Engineer: The target is ribosome-binding factor A from a Nitrospinota bacterium.

Target sequence: MLSFKRSERVREMMIEEISDIIRNELKDPRIGFVTVMDADVAHNLRHADIYVSPMGTEEQKKNTIKGITSAAPFIRRLLGQRMKIKFVPEIAFKWDHTAEYSDRINRLLHSIKDKKGPTDDPAGR

Starting binder: DDEIEALARRFRRIMRNALLDLLAFMRRYARRSAKDGLSAAEQLEFLENMKENFLELAAFLRKRFQREIRRARERRRRRRRRDD

The predicted pose of the binder on its target:
């Protein structure tokens, strides 16, 4: 019970702080329109998956993914400063491929990659 | 209902963050446009692309919100039948 509440509070804090960092602290021009959708924080608080949804053309989405992935260590460092906790979970960005207008093509590619392997997906599969 | 209220609060947060993200992206674009001297056609294409991005996000969130509300109502109905 207490672990669940602590994990949920950390989850909410991470969503808000990571959203603000991406919005206001990154200067990489590759980073376009992107929104943090959710976070899954491990029970031991050592790891968190951060679910993000990039928007735009496929090229804009690819550039955003590259920029955010490159910035991940910087984002984690700023997150630690903002959250004022003794340890900061390792973070991994996961990309939401369910955006409606591109779903057919991405769904086909996603299905193929799930069966073949994870490495070609820029969202870090 | 506490579950439905928590779900609504979560989606309000996501929508607020999406609007802030769009605004920040538009401000970054305006600074680059002023510096780089983009043509009127390029500026219009960018604005149309931003409109499409926002509409895509709004549709995505609406679809997920509706799905989660439906699932929550089904769980509530099953609990009521069990209690009867």
């Amino acid at each position: 019970m207490l672990s669940f509440k602590r994990s949920e509070r950390v989850r909410e804090m991470m969503i808000e702080e990571i959203s603000d960092i991406i919005r206001n602290e990154l200067k990489d021009p590759r980073i376009g329109f992107v929104t943090v959708m959710d976070a899954d924080v491990a029970h031991n608080l050592r790891h968190a998956d951060i679910y993000v949804s990039p928007m735009g053309t496929e090229e804009q989405k690819k550039n955003t993914i590259k920029g955010i992935t490159s910035a991940a260590p910087f984002i984690r460092r700023l997150l630690g400063q903002r959250m004022k906790i003794k340890f900061v979970p390792e973070i991994a960005f996961k990309w939401d491929h369910t955006a409606e207008y591109s779903d057919r093509i991405n769904r086909l590619l996603h299905s193929i990659k799930d069966k073949k392997g994870p490495t070609d997906d820029p969202a870090g599969r | 209902d506490d579950e439905i209220e928590a779900l609504a609060r979560r989606f309000r947060r996501i929508m607020r963050n999406a609007l802030l993200d769009l605004l920040a992206f538009m401000r970054r674009y305006a600074r680059r446009s002023a510096k780089d001297g983009l043509s009127a056609a390029e500026q219009l294409e960018f604005l149309e692309n931003m409109k499409e991005n926002f509409l895509e996000l709004a549709a995505f969130l609406r679809k997920r919100f509706q799905r989660e509300i439906r699932r929550a109502r089904e769980r509530r109905r099953r609990r009521r039948r069990r209690d009867d």

All structures and outcomes here are computed predictions, and none has been confirmed by experiment.

What does R13S/F25L/L57Y/L61H do to the binder?

Analyst: It is predicted to be very harmful. In the starting binder's first helix, R13 forms a salt bridge with target E16, and F25 lies against target G32 and F33. In the second helix, L57 covers target F33 and M55, while L61 grazes target M37. The variant has no reliable placement, so the loss can't be traced to one mutation.

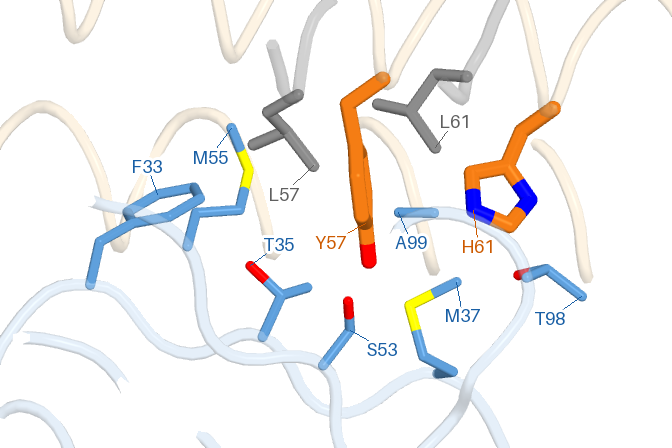
L57Y and L61H near target F33, M37 and M55, with old side chains gray, new ones orange and target residues blue. The close-ups each come from a single predicted structure, whose polar contacts are dashed; a bond that most other predictions lack is treated as absent in the text.

Engineer: How about N17Q/L20M/R27Y, all in the first helix?

Analyst: That ranks far worse than the start. Binder N17 hydrogen-bonds to target E16 and the backbone of target R23, L20 leans on R23, and R27 only brushes target N24. Glutamine's extra length might misplace those hydrogen bonds, but there is no dependable pose to check.

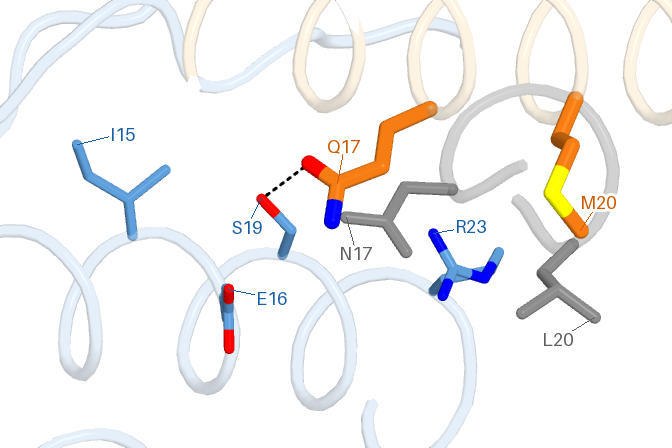
N17Q and L20M beside target E16, S19 and R23.

Engineer: And E5R/A24S/F60L/R62N?

Analyst: It is predicted to be harmless, with no real gain, so the starting design stays. Binder positions 5 and 62 make no lasting contact, and S24 touches target R23 as alanine does. Leucine at 60 trades target M37 and T98 for M55. Target D38 loses its salt bridge with binder R10 but gains one with R64, so the exchanges may cancel.

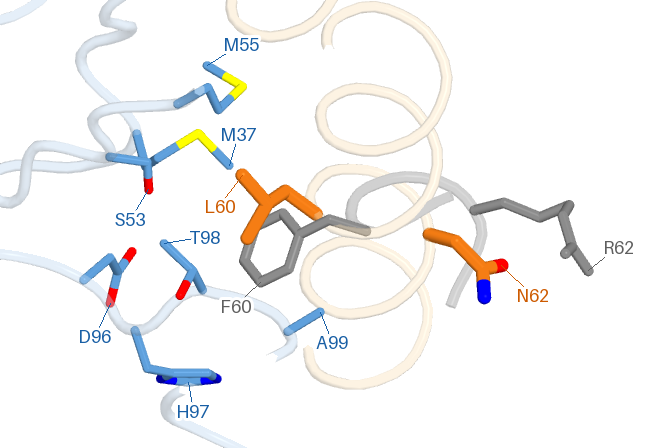
F60L and R62N with target M37, M55 and T98.

Engineer: What happens with D2E/R10K/F25Y?

Analyst: The calculation favors it, and it becomes the best design so far. Binder K10 keeps the salt bridge to target D38 without arginine's close approach to target R11, which may ease repulsion. Y25 keeps an aromatic ring against target G32 and F33, and E2 has no steady partner. Binder N17 loses its bond to the target backbone and R13 some packing, so the source of the gain is uncertain.

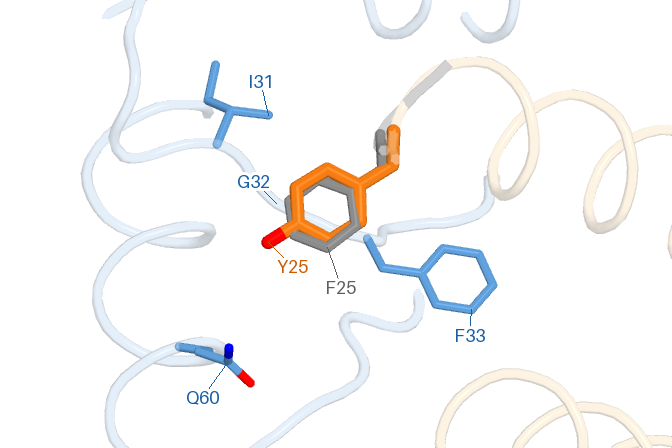
F25Y next to target I31, G32 and F33.

Engineer: On that background, what about N53S/L57K in the second helix?

Analyst: This variant is expected to reduce affinity. Binder N53 and L57 both rest on target F33, and neither replacement does: S53 just grazes target M55, and K57 keeps only M55. A shorter side chain and a charged one probably cover this hydrophobic patch less well.

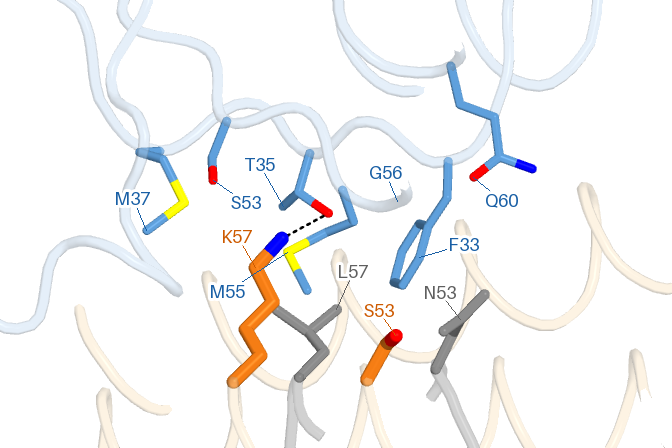
L57K and N53S facing target F33 and M55.

Engineer: How does L22A/L61I fare?

Analyst: It scores above the best design so far, and both mutations carry forward. Binder A22 still touches target F33, and I61 still meets target M37. Elsewhere, binder R13 regains packing against target E16, E56 reaches target T98, and F60 reaches target D96. The smaller and differently branched side chains may let the helices settle more snugly.

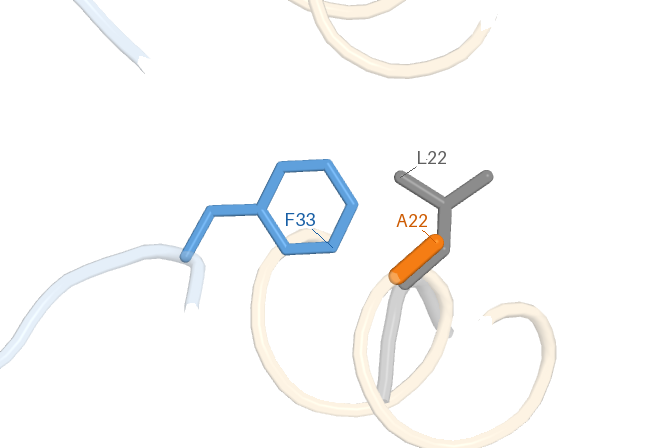
L22A beside target F33, with the old binder laid onto the new pose.

Engineer: What does the calculation make of K10A/E52L/L57K?

Analyst: It strongly disfavors the combination and finds no convincing binding mode. Alanine can't keep binder K10's salt bridge to target D38, and lysine again replaces the leucine covering target F33 and M55. Binder E52 has no steady contact to lose, so the other mutations are likelier causes.

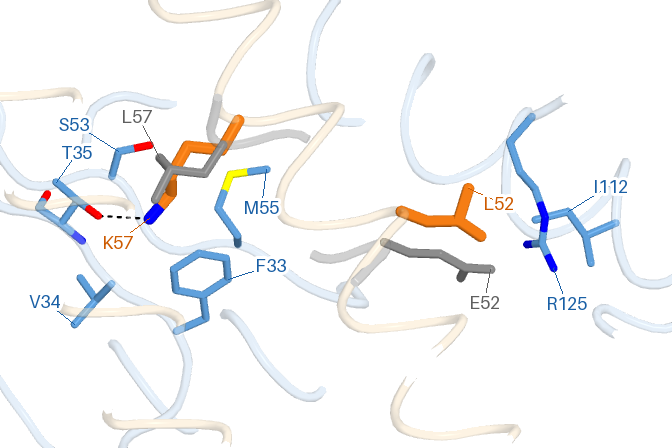
L57K and E52L with target F33, T35 and M55.

Engineer: Next is K10Y/N17Y/D21S/I61V.

Analyst: It scores far below the best design so far, with no trustworthy pose. Binder D21 forms a salt bridge with target R23, hydrogen-bonds to T35 and lies along F33 and V34; serine lacks its charge and reach. The variant also removes binder K10's charge near target D38, replaces N17 at target E16 with a bulky ring, and shortens I61 at target M37. Any of these could contribute.

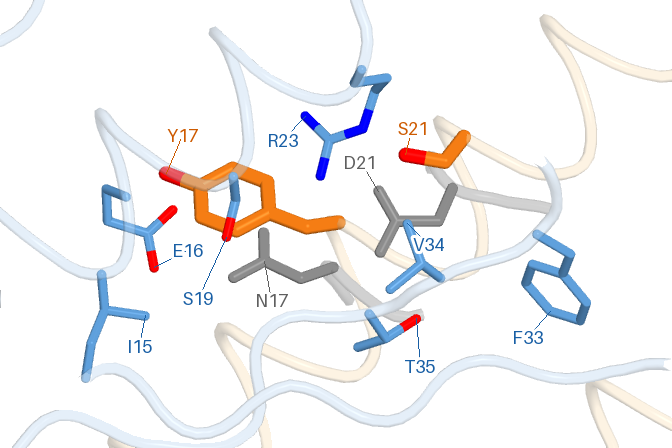
D21S and N17Y near target E16, R23 and T35, with the variant laid onto the earlier design's pose.

Engineer: And N53V/F60L?

Analyst: A large drop in affinity is predicted. Binder V53 keeps asparagine's contacts with target F33 and M55, but L60 holds only target T98, where phenylalanine also spans M37 and D96. Binder E56 loses T98 and I61 loses M37, suggesting a looser second helix. F60L was tolerated earlier among other mutations, so its cost may depend on context, or valine, a poor helix former, may be responsible.

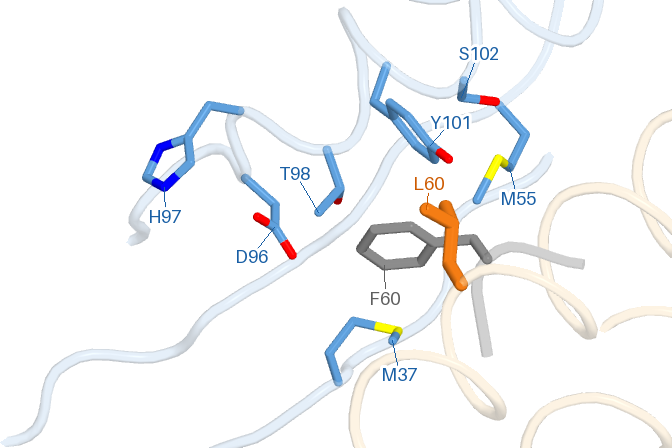
F60L with target M37, D96 and T98.

Engineer: What about N49F/E52M/N53P/L57Q?

Analyst: It ranks far worse, and its placement is uncertain. Binder N49 and E52 have no steady partners, but N53 and L57 both sit on target F33 and M55. Proline may disrupt the second helix there, and glutamine brings a polar group to a hydrophobic surface.

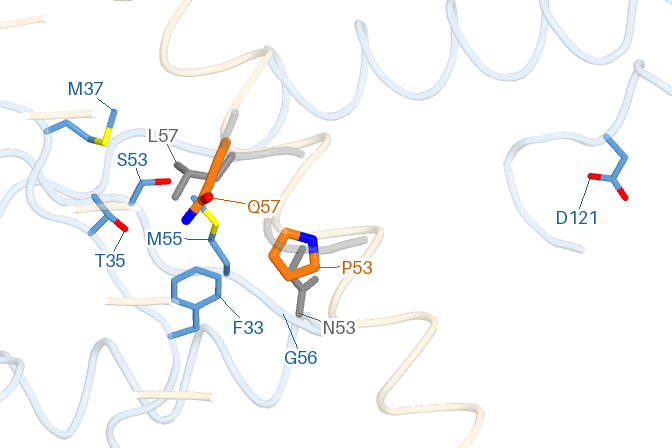
L57Q and N53P near target F33, M55 and G56.

Engineer: How does K10E/A24L/Y25W compare?

Analyst: It is strongly disfavored. Binder E10 gains a salt bridge with target R11 but now puts a negative charge beside target D38. L24 still meets target R23, and W25 still meets G32 and F33. However, the pose shifts and binder R28 loses its hydrogen bond to the G32 backbone. Either the charge reversal or the added bulk could be at fault.

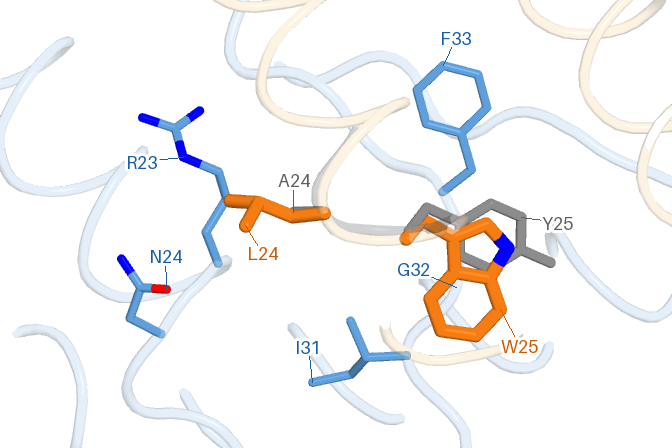
Y25W and A24L beside target R23, G32 and F33, with the old binder laid onto the new pose.

Engineer: What is the outcome for A18K/L20H/E52R/L57M?

Analyst: It is expected to reduce affinity sharply, and no clear pose emerges. Binder A18 lightly touches target F33 and T35, where lysine may not fit. Histidine replaces the leucine against target R23, and flexible methionine replaces the one on target F33 and M55. Position 52 starts without a steady contact.

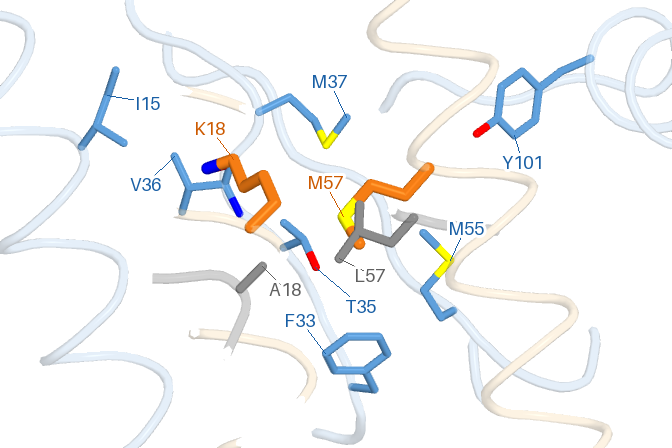
L57M and A18K with target F33, T35 and M55.

Engineer: And R13K/D21V/A24D/L57Y?

Analyst: This is predicted to be very harmful too, with no dependable placement. Valine can form neither binder D21's salt bridge to target R23 nor its hydrogen bond to T35. D24 offers an acid near R23 and K13 stays positive for target E16, but that isn't enough in a variant that also enlarges binder L57 on the hydrophobic patch.

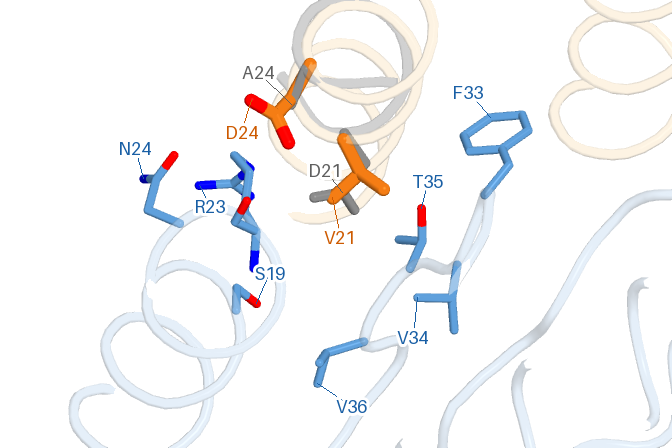
D21V and A24D near target R23, F33 and T35, with the variant laid onto the earlier design's pose.

Engineer: What does R28H/F54M do?

Analyst: It scores well below the best design so far. Binder R28 hydrogen-bonds to the backbone of target I31 and G32, while the shorter histidine makes no steady contact. M54 still touches target F33, though without a ring. Binder K63 gains a salt bridge to target E100, and E56 loses target T98. Losing the hold on the target's loop is a plausible cause.

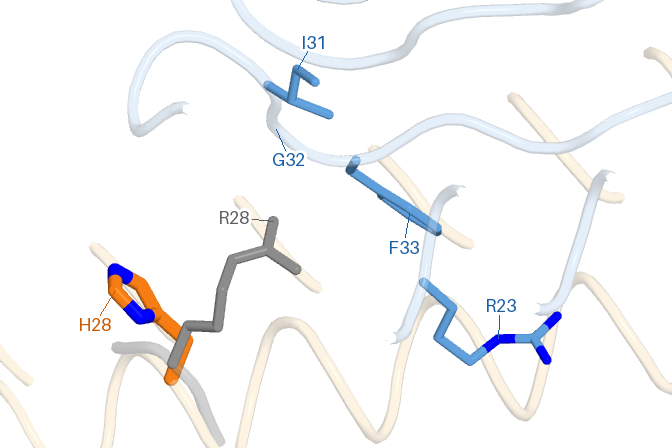
R28H beside target I31, G32 and F33.

Engineer: How about A24H/A30L/F54Y/K63A?

Analyst: It is expected to enhance affinity, and becomes the best design so far. Binder H24 stays against target R23 with more surface than alanine, and Y54 keeps a ring on target F33. L30 has no steady contact, and A63 gives up lysine's contact with target Y101. The pose shifts, seating binder A18 on target T35 while R28 loses its G32 bond. The contacts don't single out a cause.

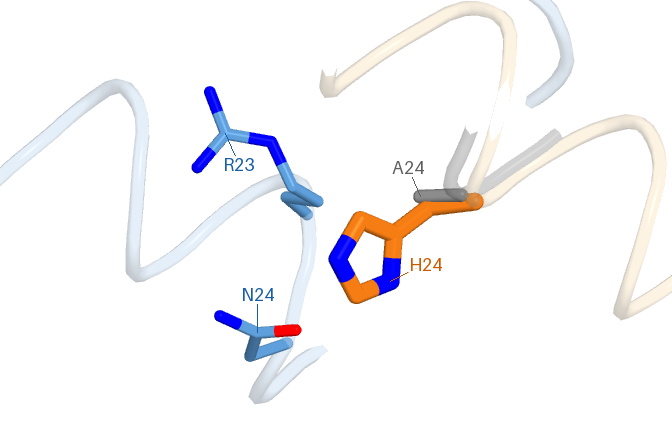
A24H next to target R23 and N24.

Engineer: From there, what about K10R/R28N/L57S/R64Q?

Analyst: The calculation heavily disfavors it and can't place it reliably. Position 10 stays positive near target D38, but glutamine removes binder R64's salt bridges to target D38 and D96. Asparagine may be too short for R28's bond to the target I31 backbone, and serine offers little to replace L57 on target F33 and M55.

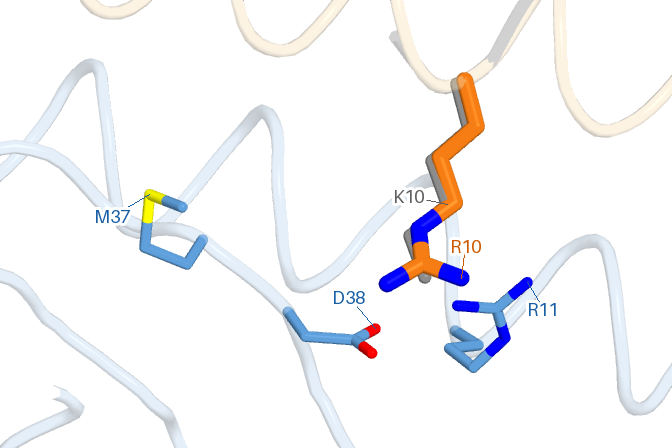
K10R near target R11, M37 and D38, with the variant laid onto the earlier design's pose.

Engineer: And K10R/F65H?

Analyst: That ranks better, and both mutations are kept. Binder R10 retains the salt bridge to target D38, adds one to E8, and lies against I15 and R11, despite R11's like charge. Binder A6 also reaches E8, while A18 loses target T35. Position 65 has no steady contact either way, so arginine is the likelier contributor. The starting design's R10 makes no E8 bridge, so this probably depends on the intervening changes.

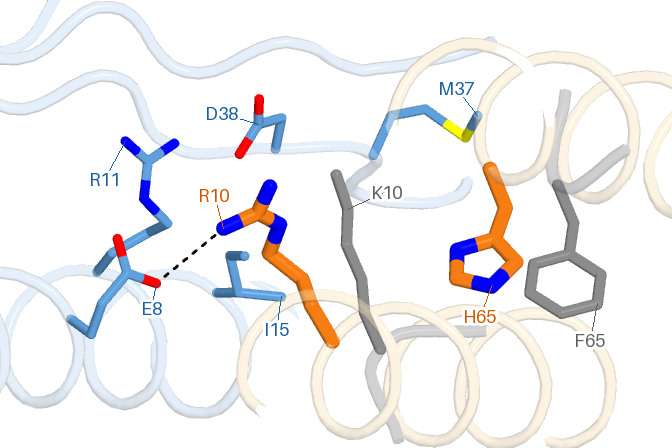
K10R and F65H with target E8, R11, I15 and D38.

Engineer: What happens with A59R/R67Y?

Analyst: It ranks much worse. Neither binder position starts with a steady contact, and R59 gains none. Y67 reaches target L108 and L109, but binder E2 loses packing against target F4, D21 against T35, and F60 against D96. The new peripheral contact may come at the expense of the main interface.

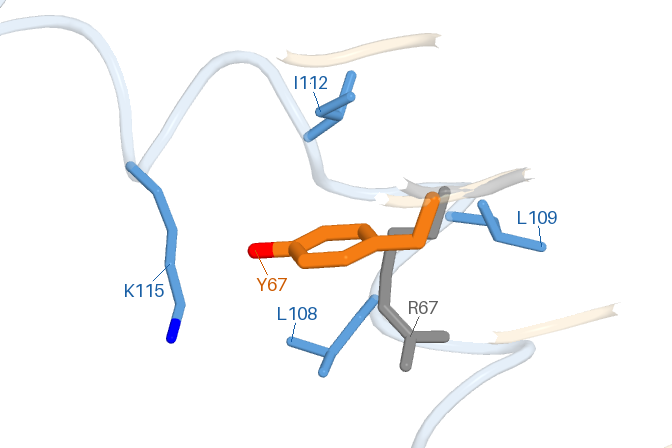
R67Y near target L108 and L109, with the old binder laid onto the new pose.

Engineer: Which design is best overall?

Analyst: The one reached with K10R/F65H. It ranks far better than the start and has a confidently predicted interface. Position 10 is arginine again, leaving D2E/L22A/A24H/F25Y/A30L/F54Y/L61I/K63A/F65H as the net change.

Final binder: DEEIEALARRFRRIMRNALLDALHYMRRYLRRSAKDGLSAAEQLEFLENMKENYLELAAFIRARHQREIRRARERRRRRRRRDD

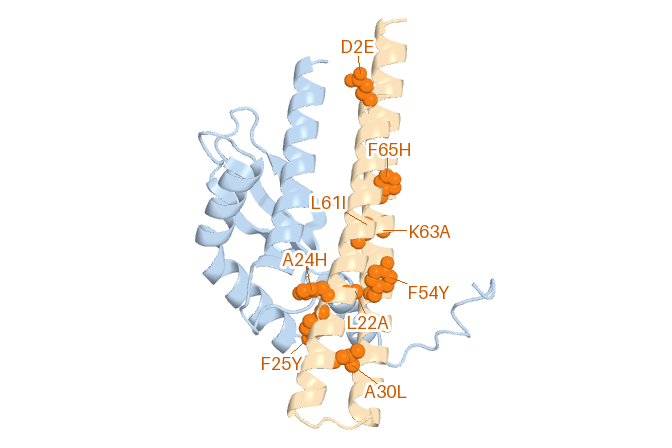
The whole final complex, with the target pale blue, the binder pale orange and side chains that differ from the start as orange spheres.

Engineer: What does this target want from a binder?

Analyst: The predictions favor a well-covered hydrophobic patch at target F33, M37 and M55. That means aromatic rings at binder 25, 54 and 60, aliphatic side chains at 14, 57 and 61, and asparagine at 53, with alanine sufficient at 22.

Around that patch, they favor matched polar partners. Binder D21 serves target R23 and T35, with L20 and H24 also against R23. Binder R13, R16 and N17 meet target E16, R10 bridges target E8 and D38, R64 pairs with target D96, and R28 reaches the target I31 backbone.

They disfavor variants that replace binder L57, N53, D21 or N17, remove the positive charge at 10, or shorten R28, and added contacts at the edge don't guarantee a gain. Since every variant combines mutations, these preferences for individual positions remain inferences.